# Designing a minibinder, replacement by replacement

The target was the Activator of Hsp90 ATPase homologue 1/2-like C-terminal domain-containing protein from Bacillales.

Target sequence: MIAQIQRNESGYIAEFKRELNHPAYKVWAMLIDNKRLKEWFPELEVKELGNGGMILFDMQDGTYEEMPILDYVEGKVLEFVWGEDKVRFEIHADETGETSTLLLSEKITFLTDHTPKDLAGWHVCLDAIETLLNGRALTESKEEWDHWYPQYVEALKPLQ

Starting binder: MNDDFFFILFNGWMVVRRLRRAGDTEGLRRLQRALEAFLADSDDPDARDEAKRLIVEIRKVVQ

The predicted pose of the binder on its target:
Amino acid sequence: MIAQIQRNESGYIAEFKRELNHPAYKVWAMLIDNKRLKEWFPELEVKELGNGGMILFDMQDGTYEEMPILDYVEGKVLEFVWGEDKVRFEIHADETGETSTLLLSEKITFLTDHTPKDLAGWHVCLDAIETLLNGRALTESKEEWDHWYPQYVEALKPLQ
Amino acid sequence: MNDDFFFILFNGWMVVRRLRRAGDTEGLRRLQRALEAFLADSDDPDARDEAKRLIVEIRKVVQ
């Protein structure tokens, strides 16, 4: 299922929701442990956690771009700058503590031709997180992207 | 995921925009060379189209 995408007063919001058969602390590790993060998003690196902290993006040329952490609650919330946008992860443990809900929201300033590519990319990232949590190796990301990208193109059409 | 296709399609626009805002023309020229090398080797039409678009945007700044 693709993200739910809506206008709001300051632009747009895309919301992804994933029900995971894993406890919240394992899901949290996928976001903040650099060894785990490298498995699904190798360009990202946590430099410093917490409010006022920093995520690095590897520019692939020996330099890094700094993406400030905008909101942080240990084990529950990580929000950081993403280009002109903001991405926010939230983790909610269920009552048993054995399963959790991972929410990803992107606050989109304005729509561009790149927006559906960005959303398809995050979709594939979330699938990769679940695959890795389930103990499985990642496979062909481009084939999966090809499946989701056209659906994001269609979902964005009525919002322009 | 370390696929050049995925990097270009997902991240390439953000990289170009950040380099432009930083005034990093050397970084933009390095990226342009990498995108041109990708075009020489790839036959994925979506990634090729995006690489071409990114090169056009880079050339607006570095000529």

All the structures and binding effects we will look at were predicted by computer, and none was measured in a laboratory.

## 1. R21K

We begin in the binder's first helix with R21K, which left predicted affinity about level with the reference, meaning the best design so far, here the starting one. The arginine had formed a salt bridge with target E84, while the lysine found no lasting partner. Apparently that bridge was dispensable. R21 stayed.

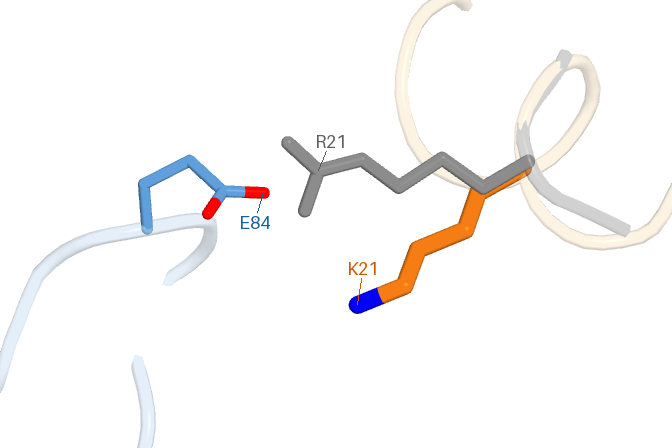
R21K beside target E84, with the old side chain in gray, the new one in orange and target residues in blue. Throughout, dashed lines are the polar contacts of just the one model drawn; the text follows the consensus of the predictions, so the two can differ.

## 2. M14L

M14L, in the same helix, gave a comparable predicted binder. Methionine had rested against target F57, W82 and G83, and leucine still reached the two aromatic rings. Either hydrophobic side chain seemed able to cover this patch, and the reference kept M14.

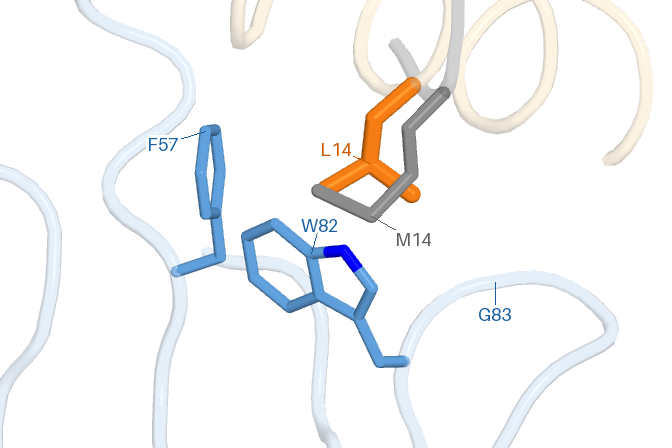
M14L with target F57, W82 and G83.

## 3. R30N

With R30N, in the second helix, the design was about as likely to bind, by the model. The shorter, neutral asparagine gave up a salt bridge to target D61 and made no stable contact in return. Charge pairs often contribute little when water competes for them, which may have applied here. The replacement was not kept.

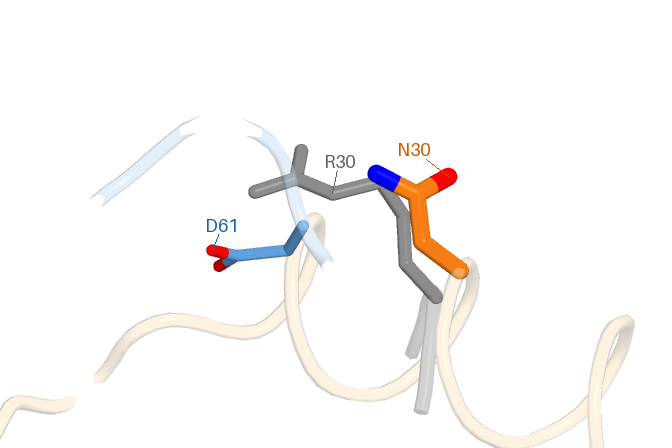
R30N with target D61.

## 4. F10S+M14H

F10S+M14H, both in the first helix, made a far poorer predicted binder and was discarded. Consider what binder F10 had been doing: it sat among target F41, W82, D118, G121, W122 and C125, while binder M14 covered the neighboring aromatic patch.

The variant could not be placed reliably on the target. Putting polar side chains into this largely hydrophobic region probably removed an anchor, though we cannot divide the blame between them.

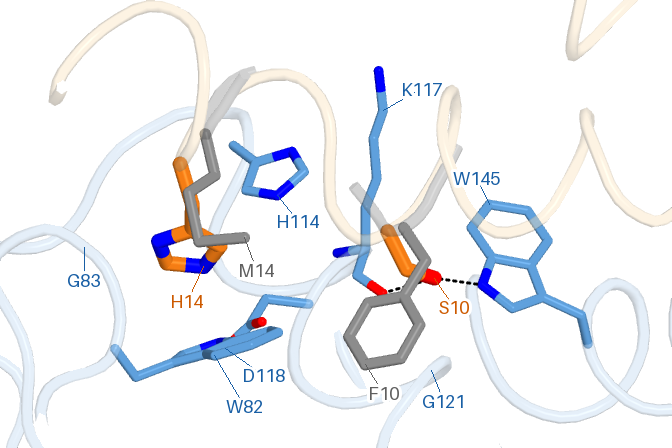
F10S+M14H with target residues including W82, G83, D118 and G121.

## 5. M1V+F7V

Predicted affinity decreased with M1V+F7V, so the reference stood. In the binder's opening loop, M1 had made a backbone hydrogen bond with target W40 and touched V124, C125 and S141. Binder F7, in the first helix, had lain against target E43 and F57. No trustworthy arrangement emerged for the variant. Valine may have been too short at one position or both.

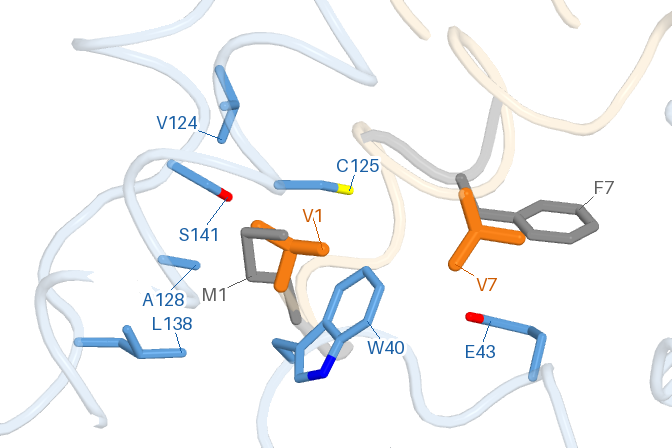
M1V+F7V with target residues including W40, E43, V124 and S141.

## 6. A22R

A22R, toward the end of the first helix, produced a better predicted binder and became the reference. Alanine had made no consistent contact. Arginine hydrogen-bonded to target T63 and the backbone of Y64, and formed a salt bridge with E65.

A few packing contacts disappeared elsewhere, but the new network evidently outweighed them. Arginine's length, charge and several hydrogen-bond donors seem well matched to this acidic stretch of loop and strand.

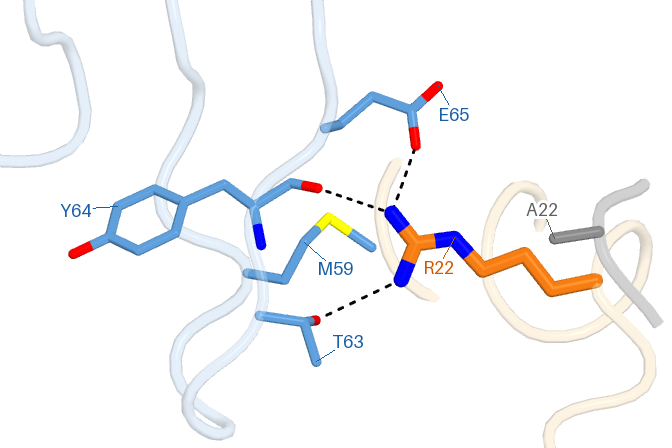
A22R with target M59, T63, Y64 and E65.

## 7. L9F+R22T+G27A

L9F+R22T+G27A was far less likely to bind, by the model, and was dropped. In the first helix, binder L9 had leaned on target K117 and W145, and R22 had held its polar network. Binder G27, in the second helix, had no regular target partner.

The variant's placement was too uncertain to read new contacts. Threonine presumably lacked arginine's reach, but added bulk at either of the other positions could also have hurt.

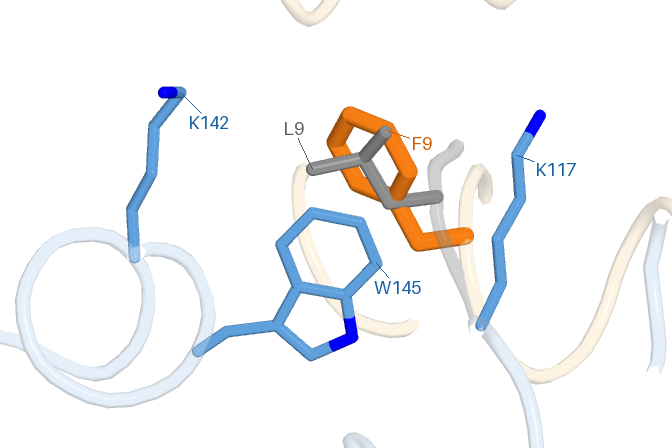
L9F with target K117, K142 and W145.

## 8. D46T

D46T, in the third helix, was inferior by the score. You might have expected otherwise, because it removed a negative charge near target D146 and let threonine touch target W145.

Elsewhere, however, binder R22 lost its hydrogen bonds to target T63 and Y64. That loss may have outweighed the local relief, although the contacts do not show how the two sites were linked. The reference kept D46.

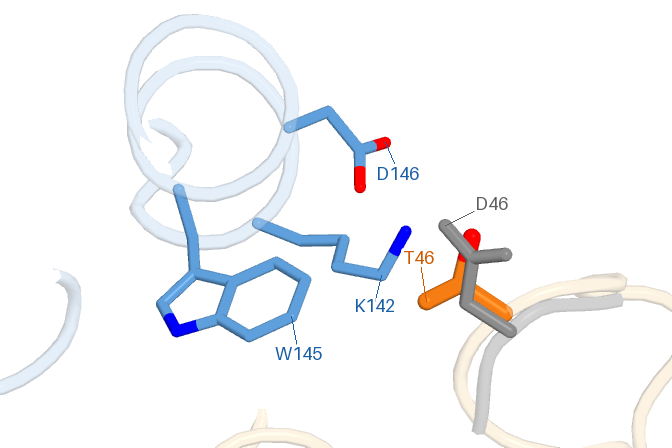
D46T with target K142, W145 and D146.

## 9. W13E+R18S

With W13E+R18S, both in the first helix, predicted affinity increased, and the pair was carried forward. Glutamate lay against target H114 as tryptophan had, suggesting that a large ring was unnecessary there. Serine preserved the contact with target M59 and hydrogen-bonded to E65, which arginine had simply rested against.

Binder F10 also regained target C125, binder N11 met target F41, and binder D46 met target Y149. Neither replacement was tested alone, so neither gets individual credit.

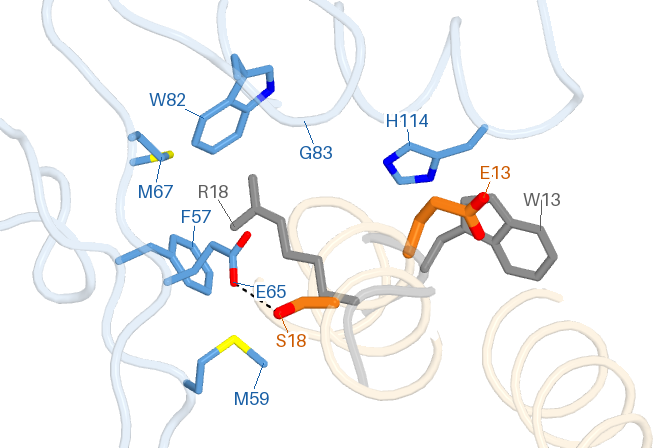
W13E+R18S with target residues including M59, E65 and H114.

## 10. F5V+F10N+R53A

F5V+F10N+R53A was a much poorer predicted binder and was rejected. In the first helix, valine kept position 5 against target K142. In the third, alanine removed a positive charge near target K117.

The striking change was at binder position 10, where asparagine abandoned the whole pocket around target F41, W82 and W122 and hydrogen-bonded to W145 instead. Binder F6 also slipped off target G121 and V124. Both variants lacking F10 had now fared badly, which points to that ring without isolating it.

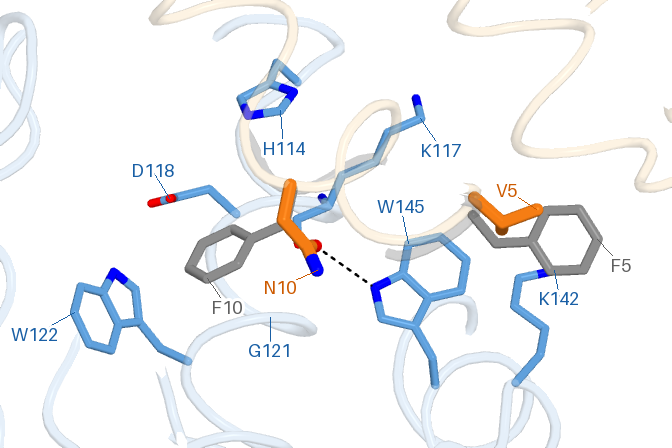
F5V+F10N with target residues including G121, W122, K142 and W145.

## 11. L9Y+R17L

Predicted affinity decreased sharply with L9Y+R17L, and neither first-helix replacement was kept. Tyrosine held on to target W145 but lost K117. Leucine made no steady contact, where arginine had grazed target E84 and T112.

Binder F7 also left target E43 and Q60, and binder F10 lost its backbone hydrogen bond with target H114. A ring at position 9 may have nudged the helix out of place, consistent with the L9F variant, though other replacements accompanied it both times.

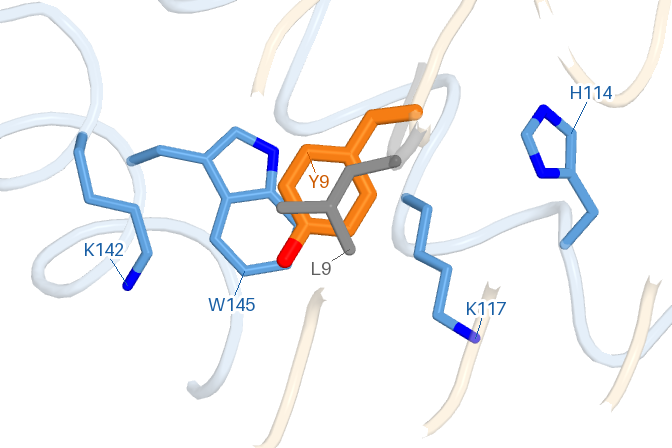
L9Y with target H114, K117, K142 and W145.

## 12. R17V+D24H+E50H

R17V+D24H+E50H was far inferior by the score and was set aside. The binder settled into a different orientation. Its V17 met target H114 and K117, and its loop residue H24 touched target M59 and hydrogen-bonded to D61, where aspartate had faced a like charge. In the third helix, binder position 50 exchanged a salt bridge with target K117 for contacts with E140 and K142.

These new contacts look reasonable individually, but they belonged to a less favorable arrangement, and we cannot tell which replacement caused the shift.

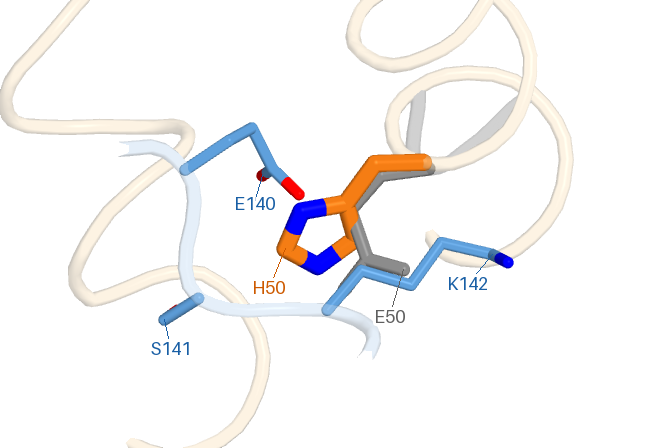
E50H with target E140, S141 and K142, the old binder overlaid on the new pose.

## 13. S18I

S18I made the design more likely to bind, by the model, and entered the reference. Isoleucine gave up serine's hydrogen bond to target E65 and nestled against both M59 and E65. Binder N11 and D46 lost their contacts with target F41 and Y149, respectively.

Why would that trade pay? A branched hydrocarbon probably covered the methionine and the glutamate's nonpolar stem better than serine could from this spot on the first helix.

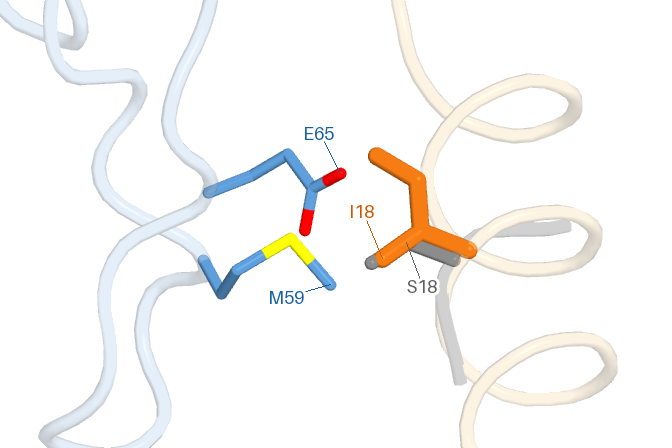
S18I with target M59 and E65.

## 14. F5A+L19Y+D46T

F5A+L19Y+D46T was a better predicted binder, and all three replacements were carried forward. In the first helix, alanine still touched target K142 but let go of S141, while tyrosine kept leucine's contact with target M59 and added a hydrogen bond to D61. Binder R30 regained its salt bridge to that same aspartate.

Threonine removed the like-charge pairing with target D146 and only brushed the surface. Recall that D46T alone had lowered predicted affinity. Either its effect depended on the surrounding sequence, or its companions compensated for it.

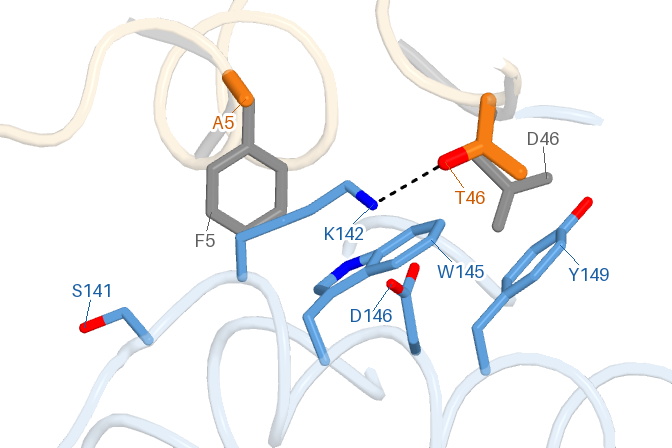
F5A+D46T with target S141, K142, W145, D146 and Y149.

## 15. F7I+E50K

F7I+E50K left predicted affinity essentially unchanged and was not adopted. Isoleucine lost target F57 and only skimmed E43. Lysine gave up the salt bridge to target K117, but stayed against that residue and hydrogen-bonded to target H114. Neither the ring of binder F7 nor the charge of E50 appeared essential, although opposing effects could have cancelled.

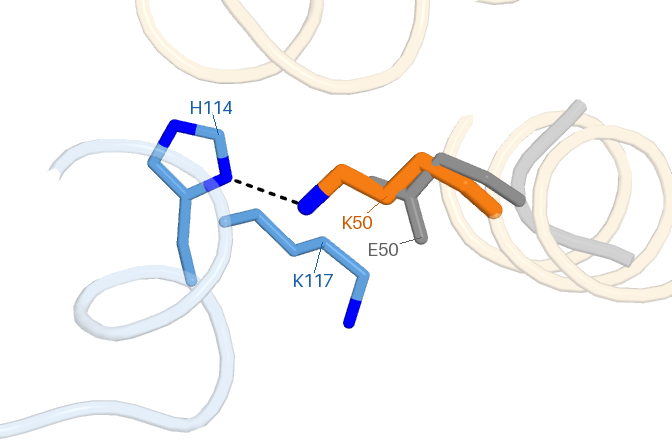
E50K with target H114 and K117.

## 16. D3Y+Y19M

D3Y+Y19M was on a par with the reference by the score. In the opening loop, tyrosine removed a negative charge near target E140 and touched Q60. Methionine at binder position 19 kept target M59 but lost the hydrogen bond to D61. Added packing, including binder V15 against target M59, may have offset that loss. The reference was retained.

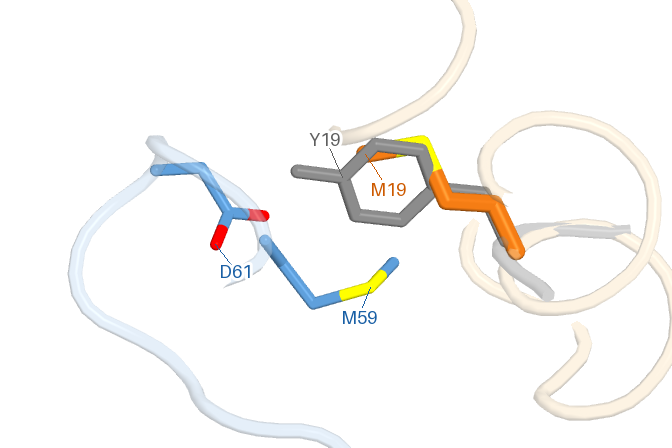
Y19M with target M59 and D61.

## 17. Y19F

Y19F gave a similarly good predicted binder. This was a clean comparison, since only a hydroxyl group was removed. The hydrogen bond to target D61 vanished, while the ring lay against M59 and D61. Covering target M59 therefore seemed sufficient at this position, with the hydrogen bond optional. Y19 remained.

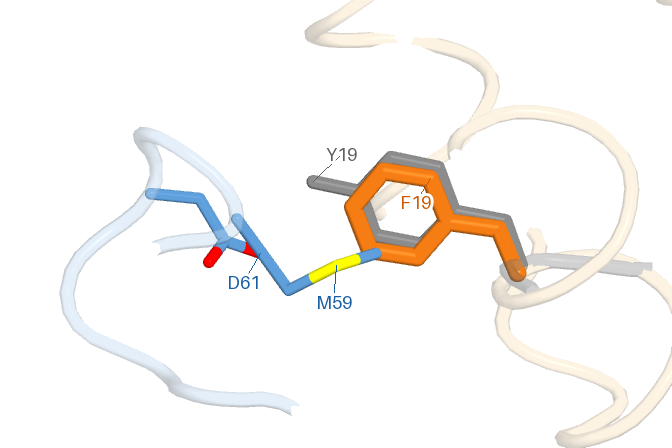
Y19F with target M59 and D61.

## 18. L9D+I18R

L9D+I18R was about equally likely to bind, by the model, and the reference stood. Aspartate kept leucine's contact with target W145 and formed salt bridges with K117 and K142, at the price of approaching the negative D146. Arginine stretched along target F57, M59 and E65, its long stem perhaps standing in for isoleucine. In this pairing, binder position 9 tolerated a small acid, plausibly because target lysines flanked it.

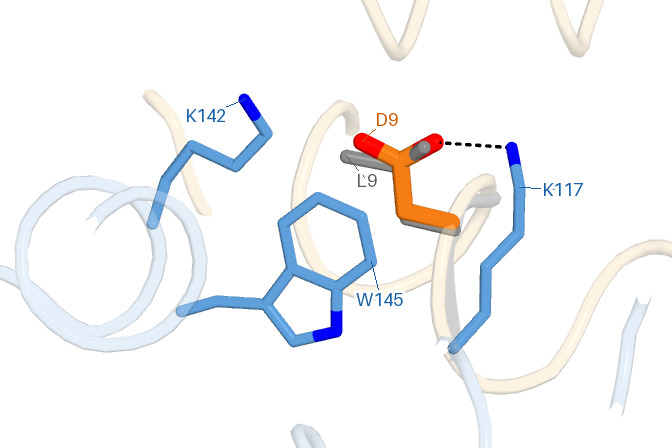
L9D with target K117, K142 and W145.

## The resulting design

The best design overall came from variant 14, and it was a far better predicted binder than the start, with a confidently modelled interface. Relative to the starting sequence it carried F5A+W13E+R18I+L19Y+A22R+D46T.

Final binder: MNDDAFFILFNGEMVVRIYRRRGDTEGLRRLQRALEAFLADSDDPTARDEAKRLIVEIRKVVQ

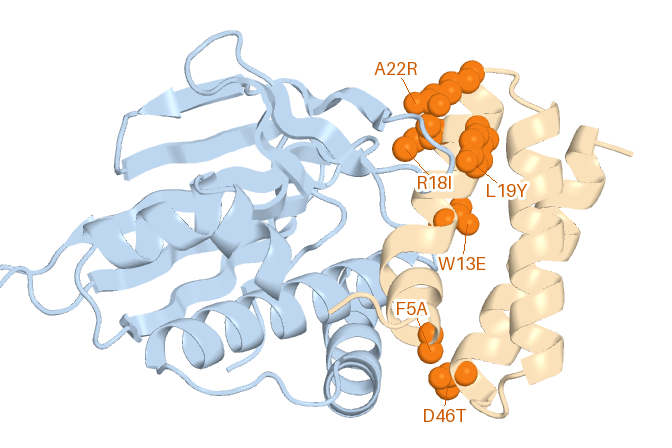
The final complex, with the target in pale blue, the binder in pale orange and side chains that differ from the start as orange spheres.

## What this target wants

So what should we take away? The predictions favored an interface carried by the binder's first helix. At its center, F10 filled the pocket lined by target F41, W82 and W122, supported by binder F6 against target V124 and W145. Binder position 14 accepted methionine or leucine over target F57 and W82.

Farther along, the predictions favored nonpolar cover for target M59, with isoleucine preferred to serine at binder position 18, and tyrosine or phenylalanine at 19. Arginine at 22 reached target T63, Y64 and E65. A22R and S18I were the only gains traced to single replacements. Binder positions 5 and 13 managed without large rings, and the original salt bridges from R21 and R30 seemed expendable.

The predictions argued against small polar residues at binder position 10, aromatic rings at 9, a short side chain at 22, valines at both 1 and 7, and possibly hydrophobic residues at 17. All those warnings came from combined replacements, so each remains an inference.